Shaping a minibinder against a RodZ-like domain

A tryptophan on a beta strand is the landmark of this site, with two arginines and a glutamate on nearby strands and a valine in an adjacent loop. The target is a Meiothermus protein containing a RodZ-like C-terminal domain, and the binder is a helical miniprotein of 73 residues. All structures and binding effects here are model predictions, and experiments might show otherwise.

Target sequence: MLRFEGTSWLRVTDGRTGRTLFEGTVGPGTQQSYPLPVNVRVGNAGAVRAILNGRDLGIMGSPGQVVNRRFE

Starting binder: MSLKELMEEARKNPNGAFNKQMEILRKYIKEKSGKNLSDKEFLKYMNAYFGGILSEDADIDEEAEKIEALINQ

The binder meets the target mainly through helices 2 and 3 and their adjoining loops. Each design makes swaps in the template, the best binder so far, and is compared with it. Swapped residues are always the binder's, and the partners they touch are the target's.

1. The first design combines N15L, A17L and F18L. Asn15 hydrogen-bonds to the backbone of target Val66, Ala17 grazes Gly64, and Phe18 rests against Thr7, Ser8, Trp9, Gly43 and Asn44. The predicted effect on binding is unfavorable, so the template stays. No reliable pose emerges. Leucine has neither the amide's hydrogen bonding nor the ring's flat face, and either loss could matter.

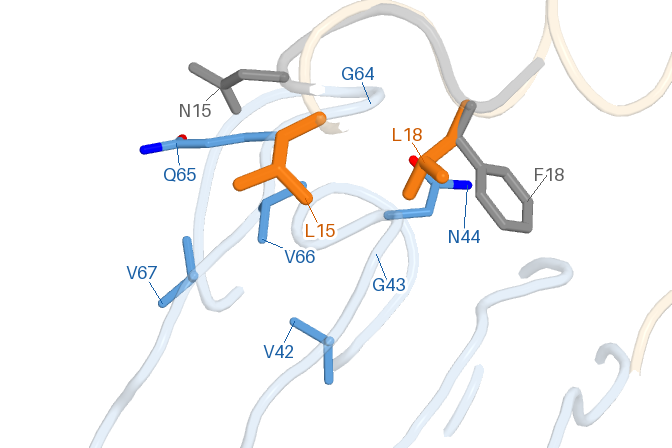
F18L and N15L, overlaid on the template's pose near target Gly43, Asn44 and Val66, with old side chains gray, new ones orange and target residues blue. Each close-up shows one of several predicted models, with close polar atoms joined by dashes; a bond that most other predictions lack is treated as absent in the text.

2. Next come N15Y, N47A and L54W. Asn15 bonds to the target's Val66 backbone, while Asn47 touches Gly24 and bonds to the Thr25 backbone. Leu54 lies on Trp9, its own backbone bonding to Arg41. Predicted affinity is compromised, and the swaps are dropped. The binder's placement becomes uncertain, perhaps because two polar anchors disappear while a bulky indole crowds target Trp9.

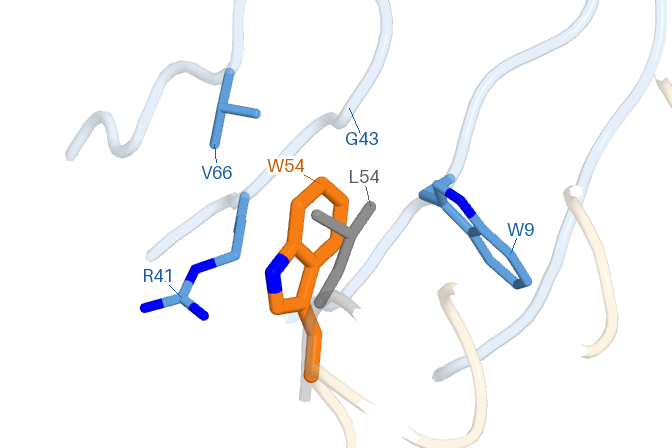
L54W beside target Trp9, Arg41 and Val66.

3. This design carries N47T, G51K, S55D and E63Q. Asn47 holds the target's Gly24 and Thr25, Gly51 and Ser55 only brush Trp9 and Glu23 (Ser55 also Arg11), and Glu63 has no steady partner. Together the swaps should make binding tighter, and this becomes the template. Thr47 keeps the bond to the Thr25 backbone and adds further hydrogen bonds to that residue. Lys51 forms a salt bridge with Glu23, and Asp55 takes over the Arg11 bridge from binder Asp57, despite sitting near the like-charged Glu23. Better polar pairing is a plausible cause, though no single swap can take the credit.

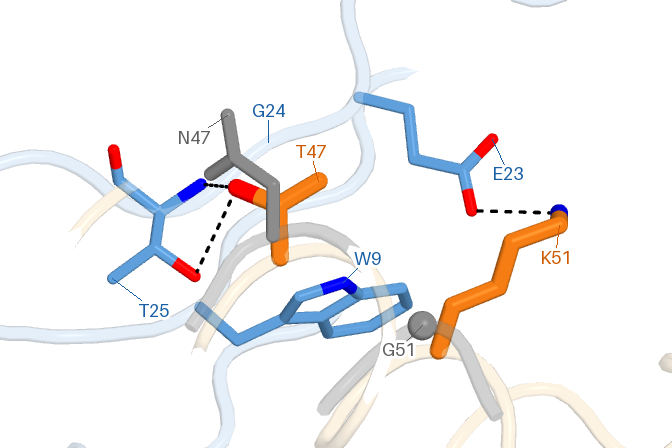
N47T and G51K with target Trp9, Glu23, Gly24 and Thr25.

4. The swaps are N15L, F18Y, L43M and L54A. Asn15 contacts target Gln65 and Val66, Phe18 covers the patch around Ser8 and Gly43, Leu43 touches Thr25, and Leu54 lies against Trp9 and Val66. The computed outcome is a steep decline in binding, and the template stands. The model finds no convincing pose. Alanine strips away hydrophobic surface and tyrosine adds a hydroxyl that needs a partner, but the lost Asn15 amide is equally suspect.

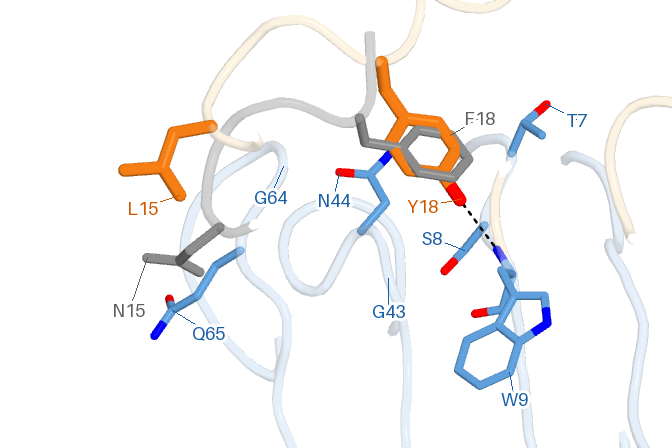
F18Y and N15L near target Thr7, Ser8, Gly43 and Gln65.

5. Here P14A joins F50D and E56G. Pro14 leans on target Val66, Phe50 on Trp9, and Glu56 pairs with Arg11. The modelled effect on binding is strongly unfavorable, and none is kept. With no dependable pose to inspect, I suspect the carboxylate placed against the indole, although removing proline and introducing glycine may also loosen both loops.

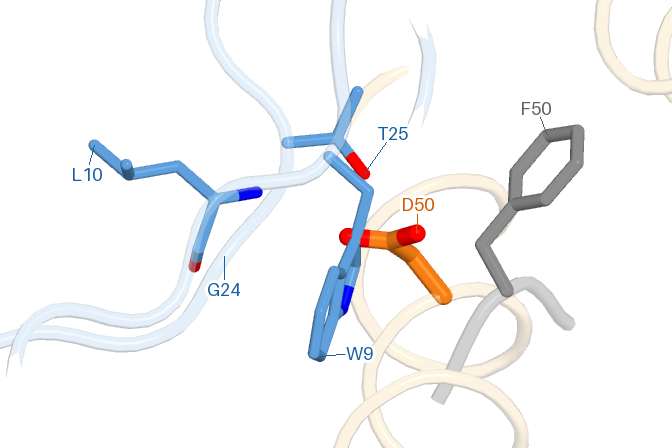
F50D, overlaid on the template's pose beside target Trp9, Gly24 and Thr25.

6. E9I and F42L alter binder residues in helices 1 and 3, neither of which steadily touches the target. Predicted affinity is badly compromised, so the template is unchanged. The complex no longer settles into a trustworthy arrangement. Interface contacts do not explain this; an effect on the binder's own fold is possible.

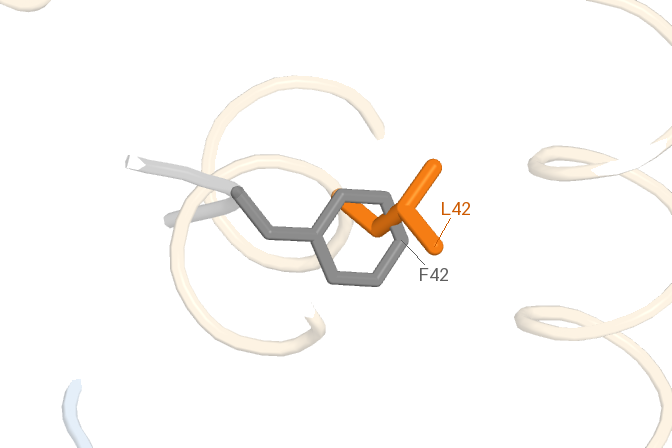
F42L, overlaid on the template's pose, with no target residue close enough to draw.

7. M46A is paired with D57E. Met46 lies against target Thr7 and Thr25, while Asp57 now has no steady partner. Adding these swaps should tighten binding, and both enter the template. Ala46 still touches Thr25 and now hydrogen-bonds to it through its own backbone, and binder Met22 regains a contact with Thr7. Glu57 stays unengaged. The smaller side chain may let helix 3 sit closer to the strand, though its effect is not isolated.

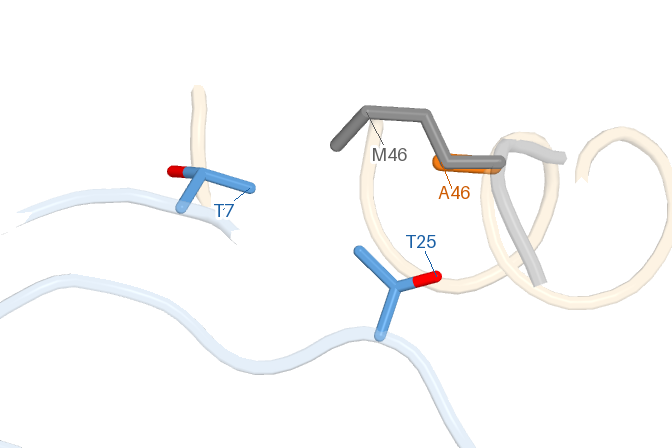
M46A beside target Thr7 and Thr25.

8. This design takes P14L, L43I and A46L. Pro14 touches target Val66, Leu43 spans Thr25 and Val26, and Ala46 sits against Thr25. The expected outcome is a large decline in binding, and the swaps are discarded. Leu14 keeps Val66, but Ile43 loses Val26, Leu46 loses the backbone bond to Thr25, and binder Asn15 leaves Gln65. Renewed bulk at position 46 may hold the helix off the strand, though the other swaps could contribute.

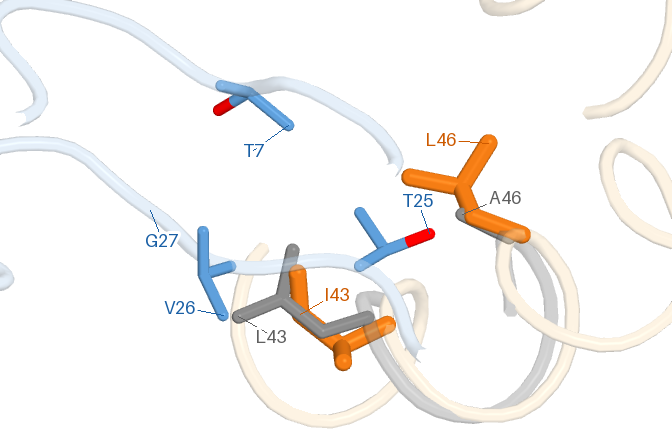
L43I and A46L near target Thr7, Thr25 and Val26.

9. F18E, L54E and D55E place three glutamates at the interface. Phe18 covers the target's Ser8 and Gly43 patch, Leu54 contacts Trp9, Val66 and Arg41, and Asp55 pairs with Arg11. The predicted effect on binding is very unfavorable, leaving the template as it is. No credible pose remains. Putting charges in place of two hydrophobic contacts probably costs more in lost hydration than the nearby arginines can repay.

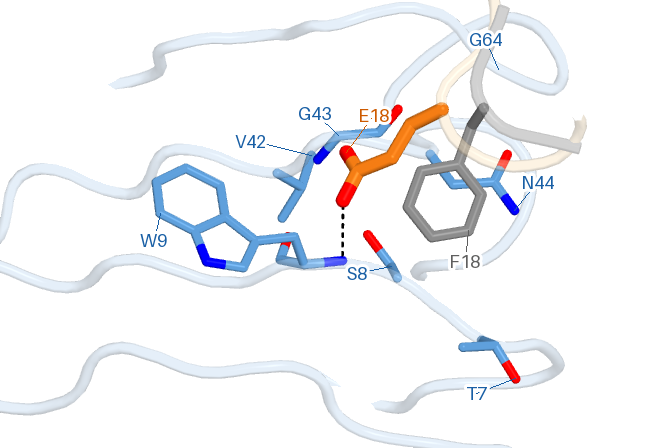
F18E among target Thr7, Ser8, Trp9, Gly43 and Asn44.

10. F42L is now tried alone, at a position with no steady target contact. Computed affinity is improved, and the swap joins the template. Leu42 makes no steady contact either, and binder Met22 lets go of target Thr7, so the contacts offer no explanation. A shift in helix packing is conceivable. The result points suspicion at E9I in design 6, although that template was different.

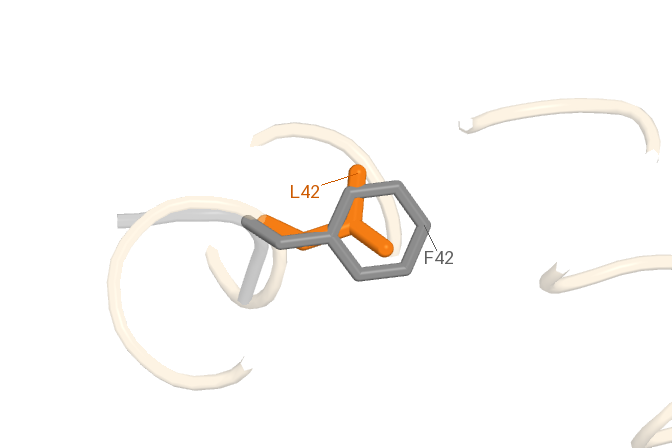
F42L, with no target residue near enough to be shown.

11. N15D comes with E31D. Asn15 touches target Gln65 and bonds to the Val66 backbone, while Glu31 has no steady partner. These swaps should make binding much weaker, and neither is retained. Asp15 only skims Val66, and Asp31 remains out of contact. Aspartate matches asparagine's shape but cannot donate a hydrogen bond, which may be what this stretch of backbone requires.

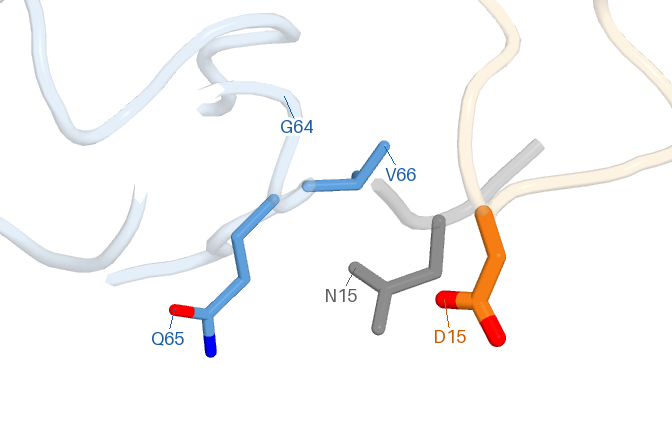
N15D beside target Gly64, Gln65 and Val66.

12. N15D returns, now with I29V. Asn15 has the same partners, and Ile29 in helix 2 has none on the target. The modelled outcome is a sharp decline in binding, so the template holds. This time even the pose is uncertain. Two poor predictions with different companion swaps make the aspartate the likely common cause.

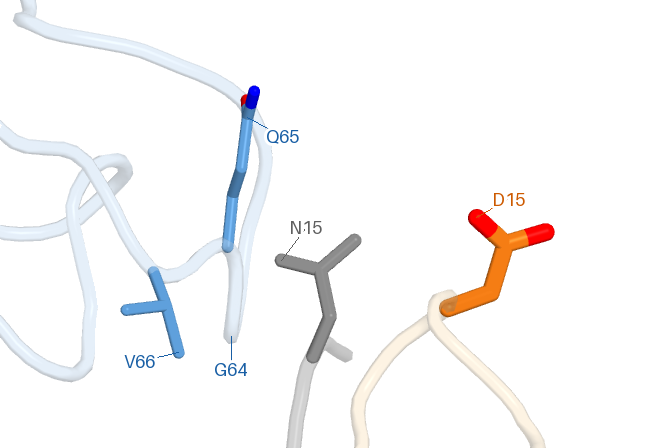
N15D, overlaid on the template's pose near target Gly64, Gln65 and Val66.

13. The next design has G16D, L54I and E56D. Gly16 makes a backbone-to-backbone hydrogen bond with target Gly64, Leu54 lies on Trp9 and Val66, and Glu56 just reaches Arg11. The computed effect on binding is strongly unfavorable, and all three are dropped. The binder cannot be placed reliably. Any side chain at position 16 might obstruct the close backbone approach, and isoleucine's branching may fit Trp9 less well.

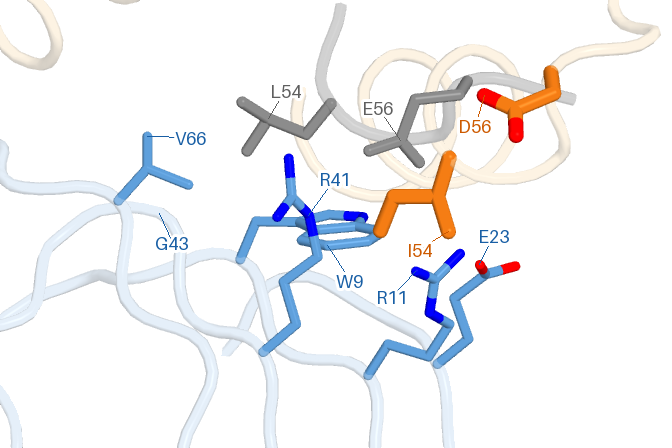
L54I and E56D, overlaid on the template's pose near target Trp9, Arg11 and Arg41.

14. P14A, A17F, F18M and L54D go in together. Pro14 touches target Val66, Ala17 grazes Gly64, Phe18 covers the Ser8 and Gly43 patch, and Leu54 sits on Trp9. Predicted affinity is severely compromised, and the template remains. There is no well-defined pose. Losing the Phe18 ring and putting a charge against Trp9 are both plausible causes, and they cannot be separated from the other swaps.

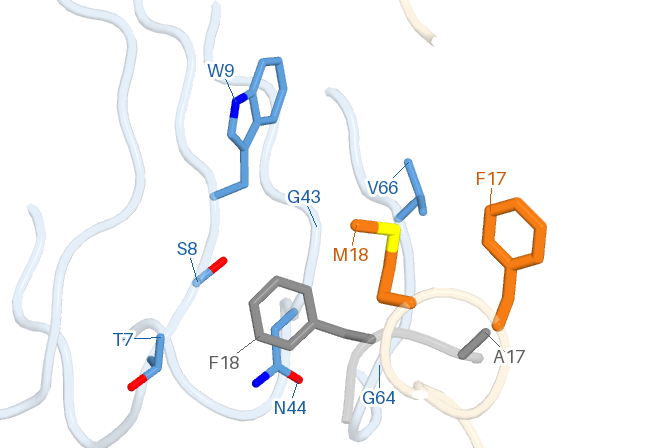
F18M and A17F, overlaid on the template's pose near target Ser8, Trp9, Gly43 and Gly64.

15. This design introduces A17M, K51N and E65K. Ala17 brushes target Gly64, Lys51 bridges to Glu23, and binder Glu65 has no steady partner. Adding them should make binding tighter, and they form the new template. Asn51 gives up the salt bridge but stays against Glu23 and hydrogen-bonds to Trp9. Binder Asp55 now also touches Glu23, while Thr47 loses the bond from its own backbone to Thr25. Met17 still only brushes Gly64, and Lys65 is unengaged. The bond to the indole may be the gain, though no design tests it alone.

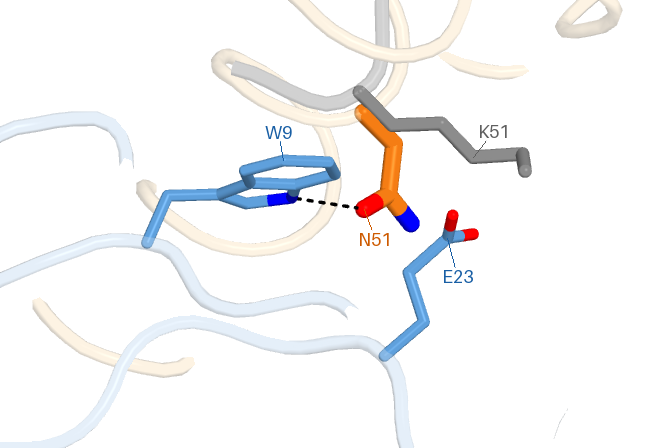
K51N with target Trp9 and Glu23.

16. The swaps here are A46E, T47D, N51K and I67V. Ala46 and Thr47 hold target Thr25, with Thr47 also on Gly24; Asn51 contacts Trp9 and Glu23, and Ile67 has no steady partner. The predicted outcome is a decline in binding, and the template is kept. Glu46 preserves the Thr25 contacts, Asp47 keeps its hydrogen bond but leaves Gly24, and Lys51 trades the Trp9 bond for the Glu23 bridge. Elsewhere in the binder, Met22 regains Thr7, Asp55 leaves Glu23, and Glu56 loses a salt bridge with Arg41. Lysine belonged to an earlier gain, so it is probably tolerable but less suitable, and the new acids may be costly beside an uncharged threonine.

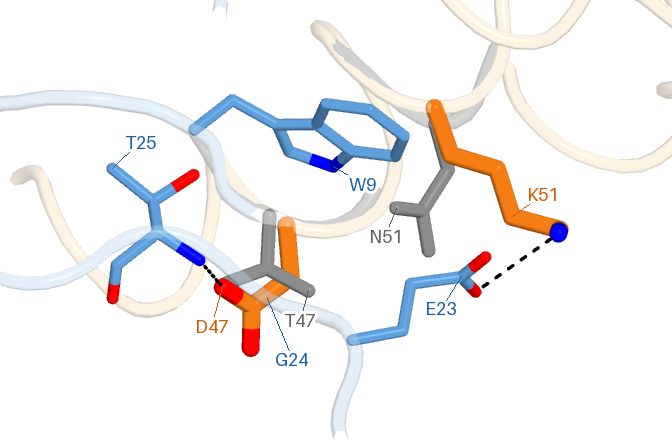
T47D and N51K near target Trp9, Glu23, Gly24 and Thr25.

17. F50L is combined with E56M. Phe50 rests on target Trp9, and Glu56 bridges to Arg41. The modelled effect on binding is highly unfavorable, so neither is adopted. No secure pose is found. Leucine may be a poor substitute for ring-to-ring contact, and methionine cannot form the salt bridge; either could be responsible.

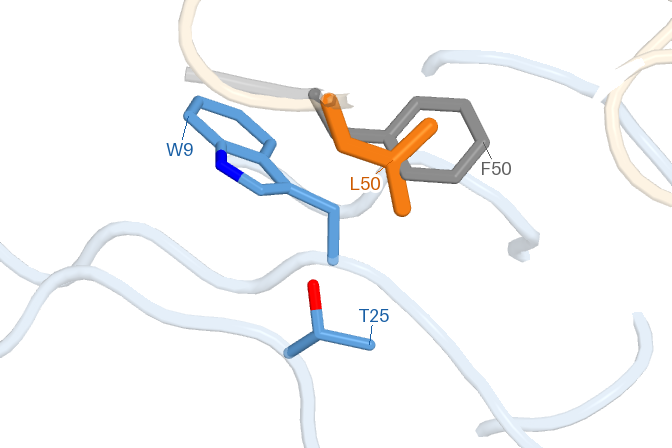
F50L, with target Trp9 and Thr25 alongside.

The best binder overall is design 15, which has a confidently modelled interface and is predicted to bind far better than the start. It carries A17M, F42L, M46A, N47T, G51N, S55D, D57E, E63Q and E65K.

Final binder: MSLKELMEEARKNPNGMFNKQMEILRKYIKEKSGKNLSDKELLKYATAYFNGILDEEADIDEQAKKIEALINQ

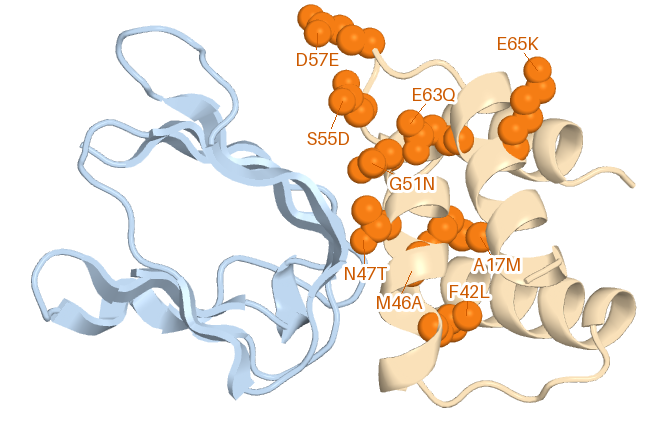
The whole final complex, with the target pale blue, the binder pale orange and side chains that differ from the start as orange spheres.

The predictions favor a binder that surrounds target Trp9 with the aromatic rings of Phe18 and Phe50, the aliphatic Leu54 and a neutral hydrogen-bonding side chain, Asn51. At the target's Gly64 to Val66 loop they favor Pro14 for packing, the Asn15 amide and a bare Gly16. Along the Thr25 strand they favor leucine at binder position 43, a small residue at 46 and threonine at 47. Acids suit positions 55 and 56, where they meet target Arg11 and Arg41.

They argue against charges at binder positions 18, 50 and 54, an acid at 15, and bulk at 46. Even conservative replacements of the residues on Trp9's hydrophobic surface appear only in designs with poorer predicted binding. Most swaps come in groups, so these preferences are inferences; the one isolated gain, F42L, suggests that positions away from the interface also deserve attention.